# A nanobody against an HNH endonuclease, side chain by side chain

The starting design is a 118-residue nanobody that sits against a helix of its target, an HNH endonuclease, with CDR3 reaching across to a neighbouring strand. All the structures and binding outcomes here come from a predictive model, and none has been measured.

Target sequence: MQRKSDYSPEMIAFLAEHYPKAPVKDWMNEFNERFGTNKSKIALSGSCKRFGIKSGRTGQFEKGHVSHNKGKPHPLRGKAKETAFGGVRSNRPDDEKPLGATRICNKDGYLLVKVRMGTNAYELYHRILWSQHHGEIPPNHVIRFYDNSPEKLANPTIDNLFMVSRPVHCRLTQMKLSDIPMEHKETMILIAQIEQQIQDKS

Starting nanobody: EVQLVESGGRLVRTGGSLRLSCAASGSTFSNYVMGWFRQAPGKEREVVALIGTGDGSTWHADFVKGRFTISRDNAKNTVYLQMNSLKPEDTAVYYCAAARVKIETLYWGQGTQVTVSS

Predicted starting complex, target first:
């Protein structure tokens, strides 16, 4: 199976380096040659936007969109508004790292990739990888690993990932799927999915 | 998407044997976890046996242990259920299933009737 549309941390770093400096047409061929891909200008531009990489160039690249909807009624205009009450965090040293920078979460061992500047800058790489191959992850779904050894958690591959609903995720955790031998995991996952479907109908 | 067609269900005597077949068409067969399920009158559908992707490991329900064996032939896109030492309690419609557990997708066949007479 071809690894369609997935972006490695190295590819993200390339985008973060080049998109702010030049239009995609100026570096598209270099990207495709370096990474062995065949991505179009539209695909690369769309990925930069999806990853939150700003062009940084003047005017022309802003016409389609402005800053995000805040989603809430804004009590004030201006920047000082989300003050100490709400838990907006101060900048930290890791906020200065370039896009595409990686780290391993100490609590769970998952690979994190910097996809935005500022706060909330890191995303789980295995969720990015999944979305590139399969599209948007539905609400109340999680992406799990078949092999959850520390090395595999730190180096996600699409073949090692699967998606389940949260209720099925809970069933798999209760079954201690991580302790089940690899050759039996698929059948145990299917049993959990079917048992959940039966419960949901009753 | 895959289409599944079961065959081989028939009337058989207690103690007899029967082999069910399920032919799959459509997508790449080796990428599916395959299974046999059954539903007796008035009862919920229940899992009988499962076999993992490729030439994967098998799982059999306790109520059929030692009597039924699931197998697959990826070259023929076919999964089998060998049923030995049949009992009247095995009377049911038997369904083939194909799953992509990776994306929570499950396909069913239309079923084949197995009747075990005393």
């Amino acid at each position: 199976m071809q690894r369609k549309s997935d972006y490695s941390p190295e590819m993200i770093a390339f985008l973060a380096e080049h998109y702010p400096k030049a239009p995609v047409k100026d570096w598209m061929n270099e990207f495709n040659e370096r990474f062995g891909t065949n991505k179009s200008k539209i695909a690369l531009s769309g990925s930069c936007k999806r990853f939150g990489i700003k062009s940084g160039r003047t005017g022309q690249f802003e016409k389609g969109h402005v800053s995000h909807n805040k989603g809430k009624p804004h009590p004030l205009r201006g920047k000082a508004k989300e003050t100490a009450f709400g838990g907006v965090r101060s900048n930290r040293p890791d906020d200065e790292k370039p896009l595409g920078a990686t780290r391993i979460c100490n609590k769970d061992g998952y690979l994190l990739v910097k996809v935005r500047m500022g706060t909330n800058a890191y995303e789980l790489y295995h969720r990015i990888l999944w979305s590139q191959h399969h599209g948007e992850i539905p609400p109340n779904h999680v992406i799990r690993f078949y092999d959850n050894s520390p090395e595999k958690l730190a180096n996600p591959t699409i073949d090692n990932l699967f998606m389940v609903s949260r209720p099925v995720h809970c069933r798999l955790t209760q079954m201690k799927l991580s302790d089940i031998p690899m050759e039996h995991k698929e059948t145990m996952i299917l049993i959990a999915q079917i048992e959940q479907q039966i419960q949901d109908k009753s | 998407e895959v289409q599944l067609v079961e065959s081989g269900g028939r009337l058989v005597r207690t103690g007899g044997s029967l082999r069910l077949s399920c032919a799959a068409s459509g997508s790449t067969f080796s990428n599916y976890v395959m299974g046999w399920f059954r539903q007796a009158p008035g009862k919920e559908r229940e899992v009988v046996a499962l076999i993992g992707t490729g030439d994967g490991s098998t799982w059999h329900a306790d109520f059929v242990k030692g009597r039924f064996t699931i197998s697959r032939d990826n070259a023929k896109n076919t999964v089998y259920l060998q049923m030995n030492s049949l009992k009247p309690e095995d009377t049911a419609v038997y369904y083939c299933a194909a799953a992509r557990v990776k994306i929570e997708t499950l396909y069913w066949g239309q079923g084949t009737q197995v009747t075990v007479s005393s």

Numbering is sequential along each chain, with no antibody scheme, so every residue numbered above 118 is the target's.

Nanobody residues V33, F37, L50, T53, S57, W59, A99 and V101 cover the target helix from E183 to I194. In CDR3, K102 pairs with the strand at M163, I103 rests on W130, and E104 reaches S165. Each mutant is built on and compared with the reference, meaning the best design so far.

## CDR3 and CDR2, from strand to helix

The first mutant combines V101R and E104W. V101 packs against E186 and L190, while E104 hydrogen-bonds to H141 and the backbone of S165. Computed binding is essentially unchanged, and the start remains the reference. R101 forms a salt bridge with E186, and W104 spreads over F162, I189, L190 and nearby residues. The new contacts may simply offset the lost ones, though the two substitutions cannot be judged separately.

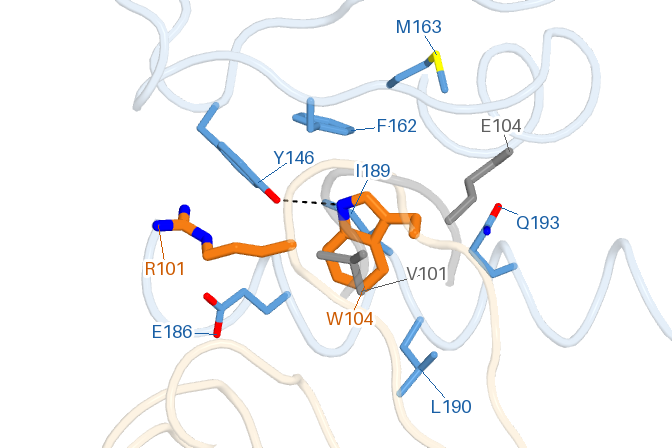
V101R and E104W near target Y146, F162, E186 and L190, with old side chains gray, new ones orange and target residues blue. In every panel, a dashed line is a polar contact in that particular model; the text follows the consensus of the predictions, so the two can differ.

K102I replaces a lysine that lies against W130 and F162 and hydrogen-bonds to the backbone of I158 and L161. The substitution is predicted to impair binding. Isoleucine keeps the main-chain pairing with M163 and touches Y146 and F162, but loses W130. It also has no amino group to offer the backbone carbonyls, which is probably the main cost.

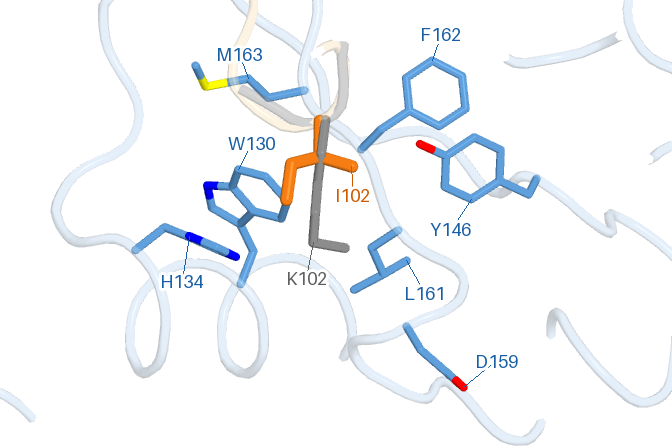
K102I among target W130, Y146, L161, F162 and M163.

In CDR2, T53Y alters a threonine that holds E186 through both backbone and side-chain hydrogen bonds. Computed binding goes down. Tyrosine still bonds to E186, but the backbone bond is gone, and the nanobody's V33 and S57 lose their packing against E186 and E183, respectively. The larger ring seems to hold the loop away from the helix.

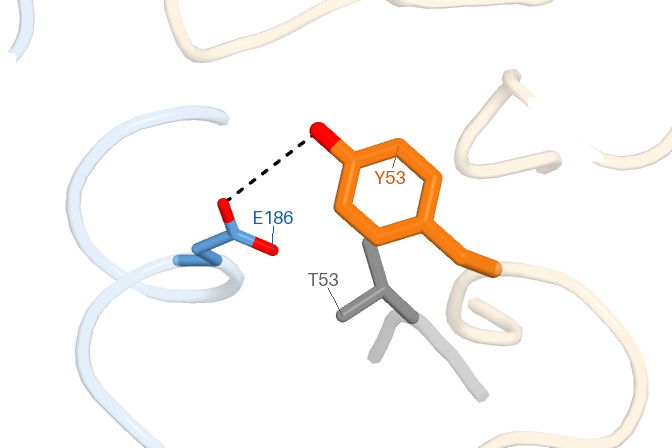
T53Y beside target E186.

K102F puts an aromatic ring in place of the lysine that reaches past W130 to the I158 and L161 backbone. By the model, this mutant is far less likely to bind. It has no reliable placement from which to read contacts. Taken with the isoleucine result, this suggests that hydrophobic bulk cannot replace a slender chain with a hydrogen-bonding tip.

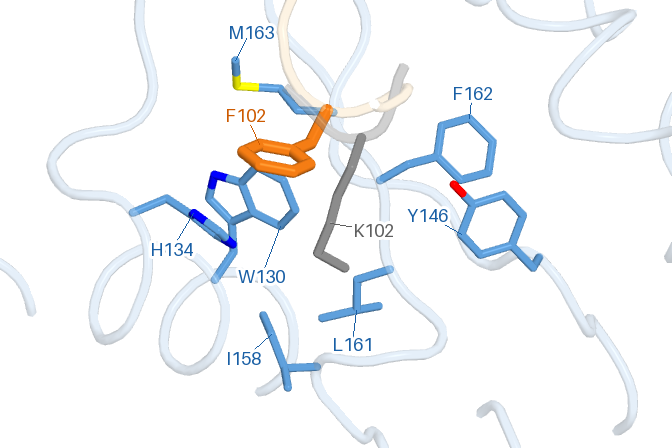
K102F with target W130, I158, L161 and F162.

L50M and S57R come as a pair. The leucine covers T187, L190 and I191, and the serine sits against E183 and H184. The modelled interface deteriorates sharply. M50 misses I191, R57 touches E183 without forming a salt bridge, and T53 lets go of E186 altogether. That loss may outweigh the framework's new contacts with I191 and I198, but either substitution could be responsible.

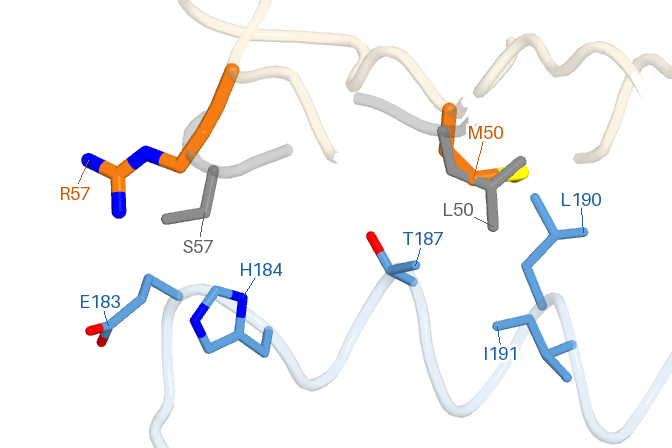
L50M and S57R along target E183, H184, T187, L190 and I191.

Another mutant couples S57R, beside E183 and H184, with A99Y, where alanine touches L190. Computed binding falls steeply, and the model cannot settle on a complex. Arginine at 57 is common to this pair and the previous one, which makes it suspect, but a tyrosine crowding L190 is also a plausible cause.

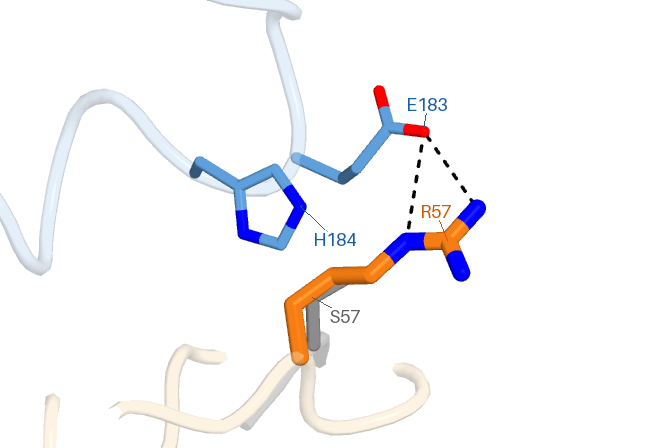
The S57R substitution beside target E183 and H184.

## The W130 patch and the helix face around L190

I103F exchanges the isoleucine resting on W130 for an aromatic residue. This is predicted to improve binding, and the mutant becomes the reference. F103 keeps W130 and extends to H134, while neighbouring E104 gains a hydrogen bond to the S165 side chain. A broad, flat ring probably covers this aromatic patch better than a branched aliphatic group does.

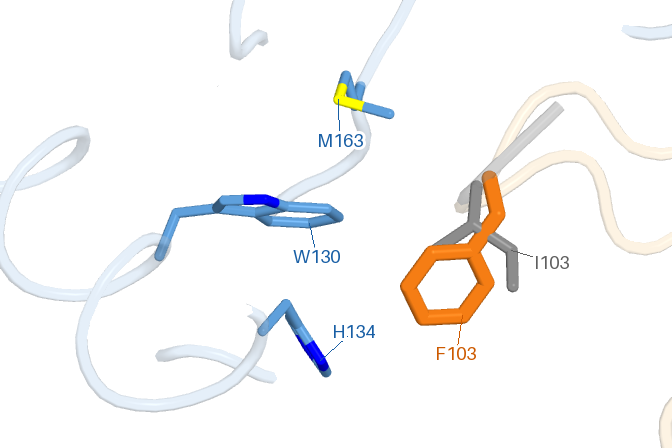
I103F with target W130, H134 and M163.

With F103 in place, L50Y and G52Y bring two rings into CDR2. L50 lies over T187, L190 and I191, whereas G52 only grazes E186 and T187. The model finds the pair less likely to bind. Y52 packs against E186 and hydrogen-bonds to T187, but Y50 loses I191, and T53 loses its hydrogen bonds to E186. The combined bulk appears to add contacts at the expense of more useful ones.

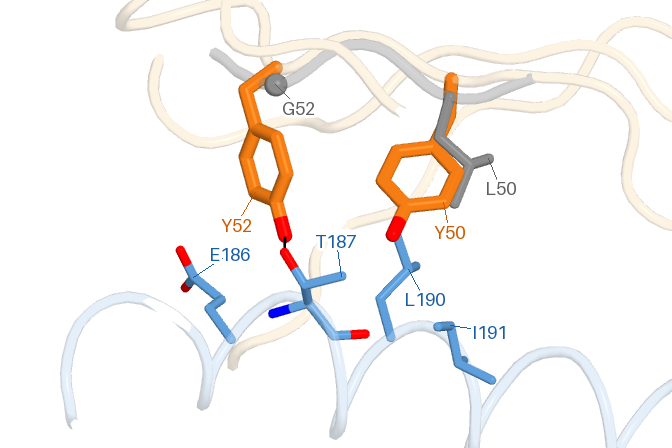
L50Y and G52Y near target E186, T187, L190 and I191, with the old nanobody laid onto the new pose.

F103H changes the ring lying on W130 and H134 to a smaller, polar one. Computed binding drops a long way. Histidine touches the same residues, and E104 loses its bond to the S165 side chain, so the contacts hardly explain so large an effect. One possibility is that the imidazole gives up water without finding a hydrogen-bonding partner.

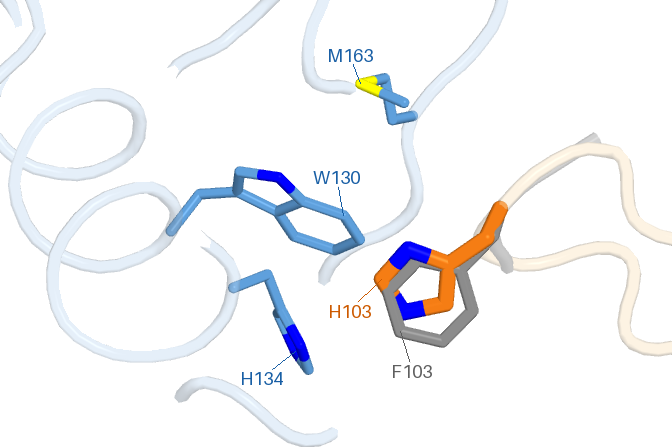
F103H against target W130 and H134, with M163 nearby.

A99I enlarges the small CDR3 residue that touches L190. The modelled interface deteriorates. Isoleucine finds no partner beyond L190, while L50 slips off T187 and T53 again loses its hydrogen bonds to E186. Extra volume here probably shifts the nanobody on the helix, with consequences as far away as CDR2.

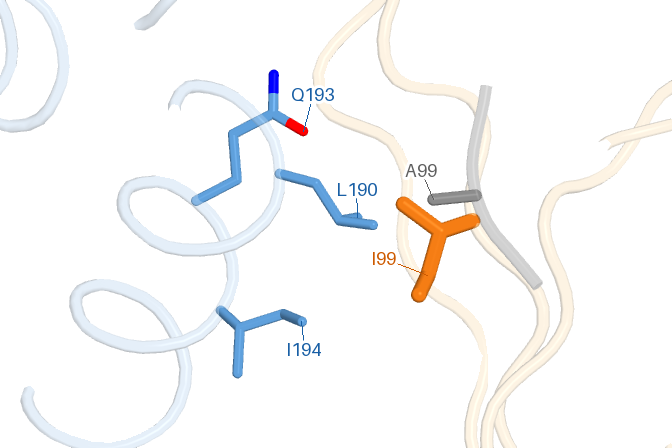
A99I facing target L190, Q193 and I194.

V101F replaces a valine nestled among E186, I189, L190 and Q193, its backbone hydrogen-bonded to Q193. The substitution is predicted to impair binding severely, and no trustworthy pose emerges. A rigid phenyl ring may be unable to fit the space that valine occupies.

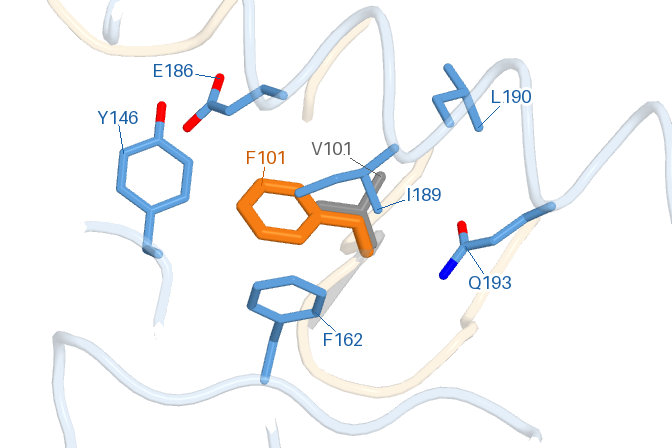
V101F among target E186, I189, L190 and Q193.

## The strand at S165

E104K reverses the charge of a glutamate that hydrogen-bonds to the backbone and side chain of S165 and leans on Q193. The mutant is much less likely to bind, by the model. The nanobody adopts a different pose, with K104 just brushing L190. Lysine cannot accept hydrogen bonds as the carboxylate does, and its positive charge or length may itself be unwelcome.

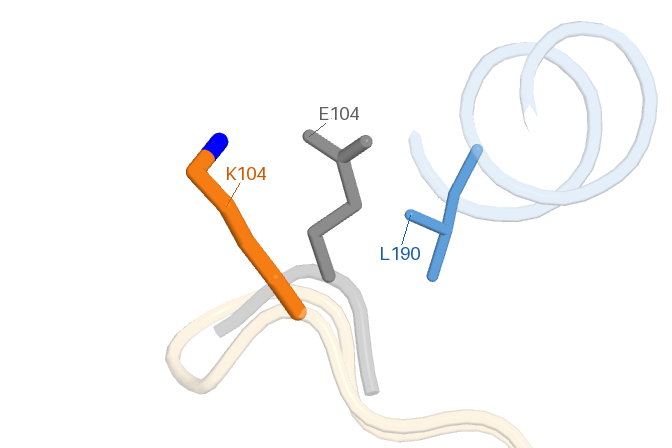
E104K near target L190, with the old nanobody laid onto the new pose.

E104G removes that same side chain, and with it the means of reaching S165. Computed binding stays about level, and the reference keeps its glutamate. Glycine makes only glancing contact with M163 and Q193. The S165 bonds therefore seem to bring little net benefit, and the trouble with lysine more likely lies in what it introduces.

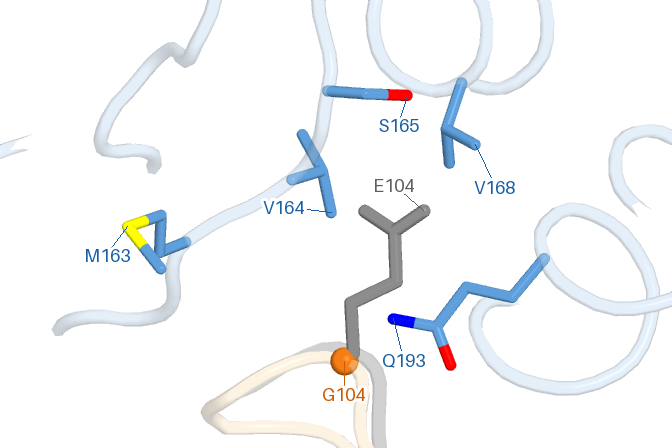
E104G with target M163, V164, S165, V168 and Q193.

## CDR1 and CDR2 around E183 and E186

V33A and S57T arrive together. V33 in CDR1 packs against E186 and L190, and S57 touches E183 and, in this reference, hydrogen-bonds to its backbone. The modelled interface improves, so both substitutions join F103 in the reference. A33 scarcely reaches the target and T57 keeps the hydrogen bond, while L50 gains I194 and W59 gains T187. Trimming residue 33 might let the helix settle against those side chains, though neither substitution is tested alone.

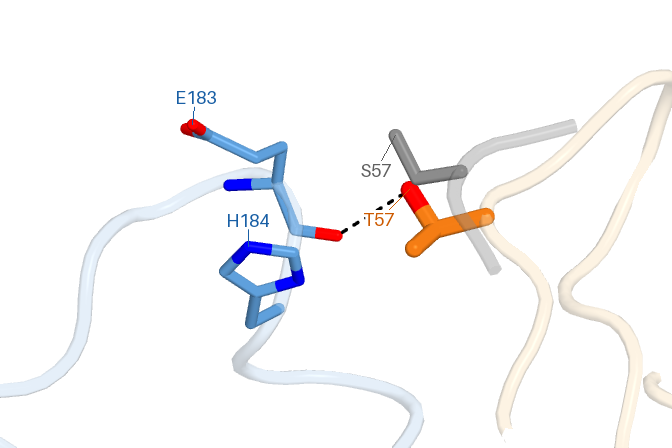
The S57T substitution beside target E183 and H184.

G52T adds a short, branched side chain where glycine only skims E186. Computed binding goes up, and this mutant takes over as the reference. T52 packs against E186 and T53 keeps its hydrogen bonds, although T57 loses its bond to the E183 backbone. Threonine appears large enough to fill a gap yet small enough to leave T53 undisturbed, which the earlier pair of tyrosines does not.

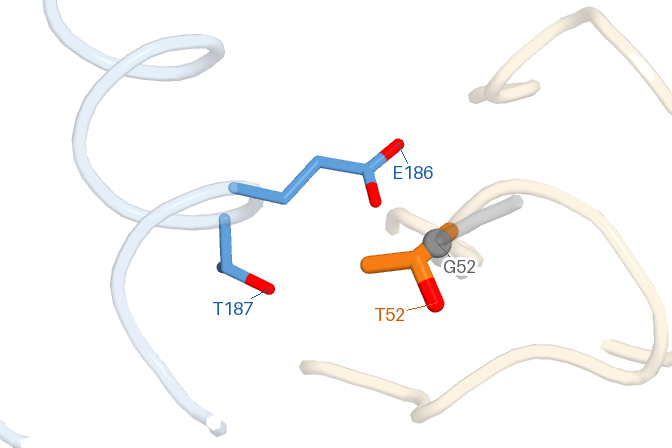
G52T beside target E186 and T187.

## CDR3 between W130 and Q193

F103P puts proline in place of the ring covering W130 and H134. The model predicts impaired binding. Proline makes no lasting target contact, and although the framework picks up I198, L50 leaves L190 and T53 loses its hydrogen bonds to E186. Besides uncovering the aromatic patch, proline may constrain CDR3 in a way that tilts the nanobody.

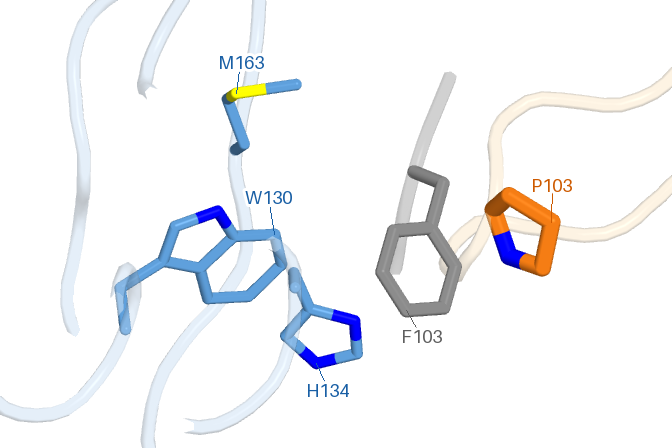
F103P with target W130, H134 and M163.

V101K introduces a positive charge where valine packs against E186, I189 and L190. Computed binding goes down sharply, with no dependable structure for the complex. The likely cost is putting a charge into a largely hydrophobic contact, despite the acidic E186 nearby. Arginine is tolerated here in the first mutant, but there W104 covers I189 and L190, perhaps standing in for the valine.

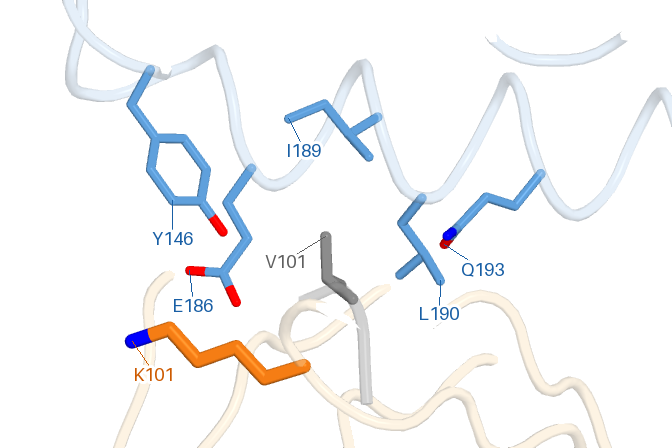
V101K among target Y146, E186, I189, L190 and Q193.

V101I is combined with E104G. Valine sits on E186, I189 and L190, and the glutamate bonds to S165 while touching V164, V168 and Q193. This mutant is less likely to bind, according to the model. I101 reproduces the valine's contacts, while G104 is left almost clear of the target. Since E104G alone is neutral in an earlier reference, the extra carbon at 101 may be the problem, but the glutamate could also matter more in this background.

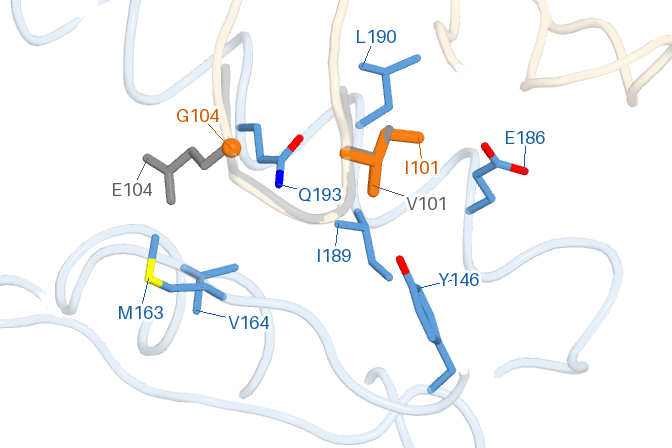
V101I and E104G near target M163, V164, E186, I189, L190 and Q193.

## The whole interface

The best design of the series carries V33A, G52T, S57T and I103F. Its predicted binding is far better than that of the start, and its interface is modelled with confidence.

Final nanobody: EVQLVESGGRLVRTGGSLRLSCAASGSTFSNYAMGWFRQAPGKEREVVALITTGDGTTWHADFVKGRFTISRDNAKNTVYLQMNSLKPEDTAVYYCAAARVKFETLYWGQGTQVTVSS

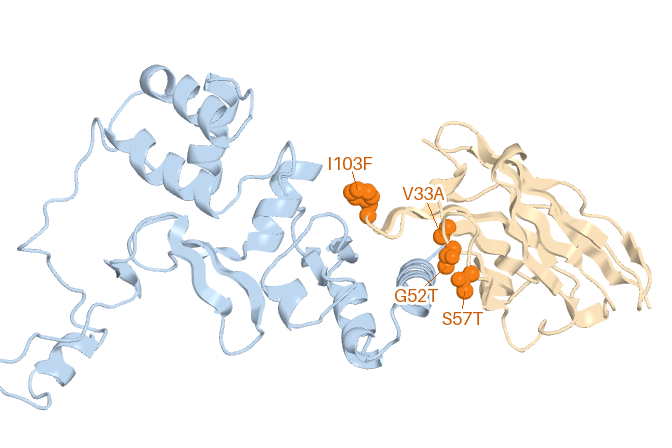
The final complex, with the target pale blue, the nanobody pale orange and the side chains that differ from the start as orange spheres.

Along the target helix, the predictions favor a hydrophobic surface, supplied by the nanobody's F37, L50, W59 and L106 over the stretch from T187 to Q197. Beside it they favor small side chains: threonines at 52 and 53 against E186, alanine at 99, and A33 with T57 as a pair. Every mutant modelled as losing the backbone hydrogen bond from residue 53 to E186 fares worse, so bulky replacements in this region are best avoided.

In CDR3, the predictions favor a compact valine at 101 against I189 and L190, lysine at 102 to reach the I158 and L161 backbone, and a nonpolar aromatic ring at 103 over W130 and H134. Glutamate suits 104, although glycine can serve in at least one background. They disfavor phenylalanine or lysine at 101, hydrophobic replacements at 102, histidine or proline at 103, and lysine at 104.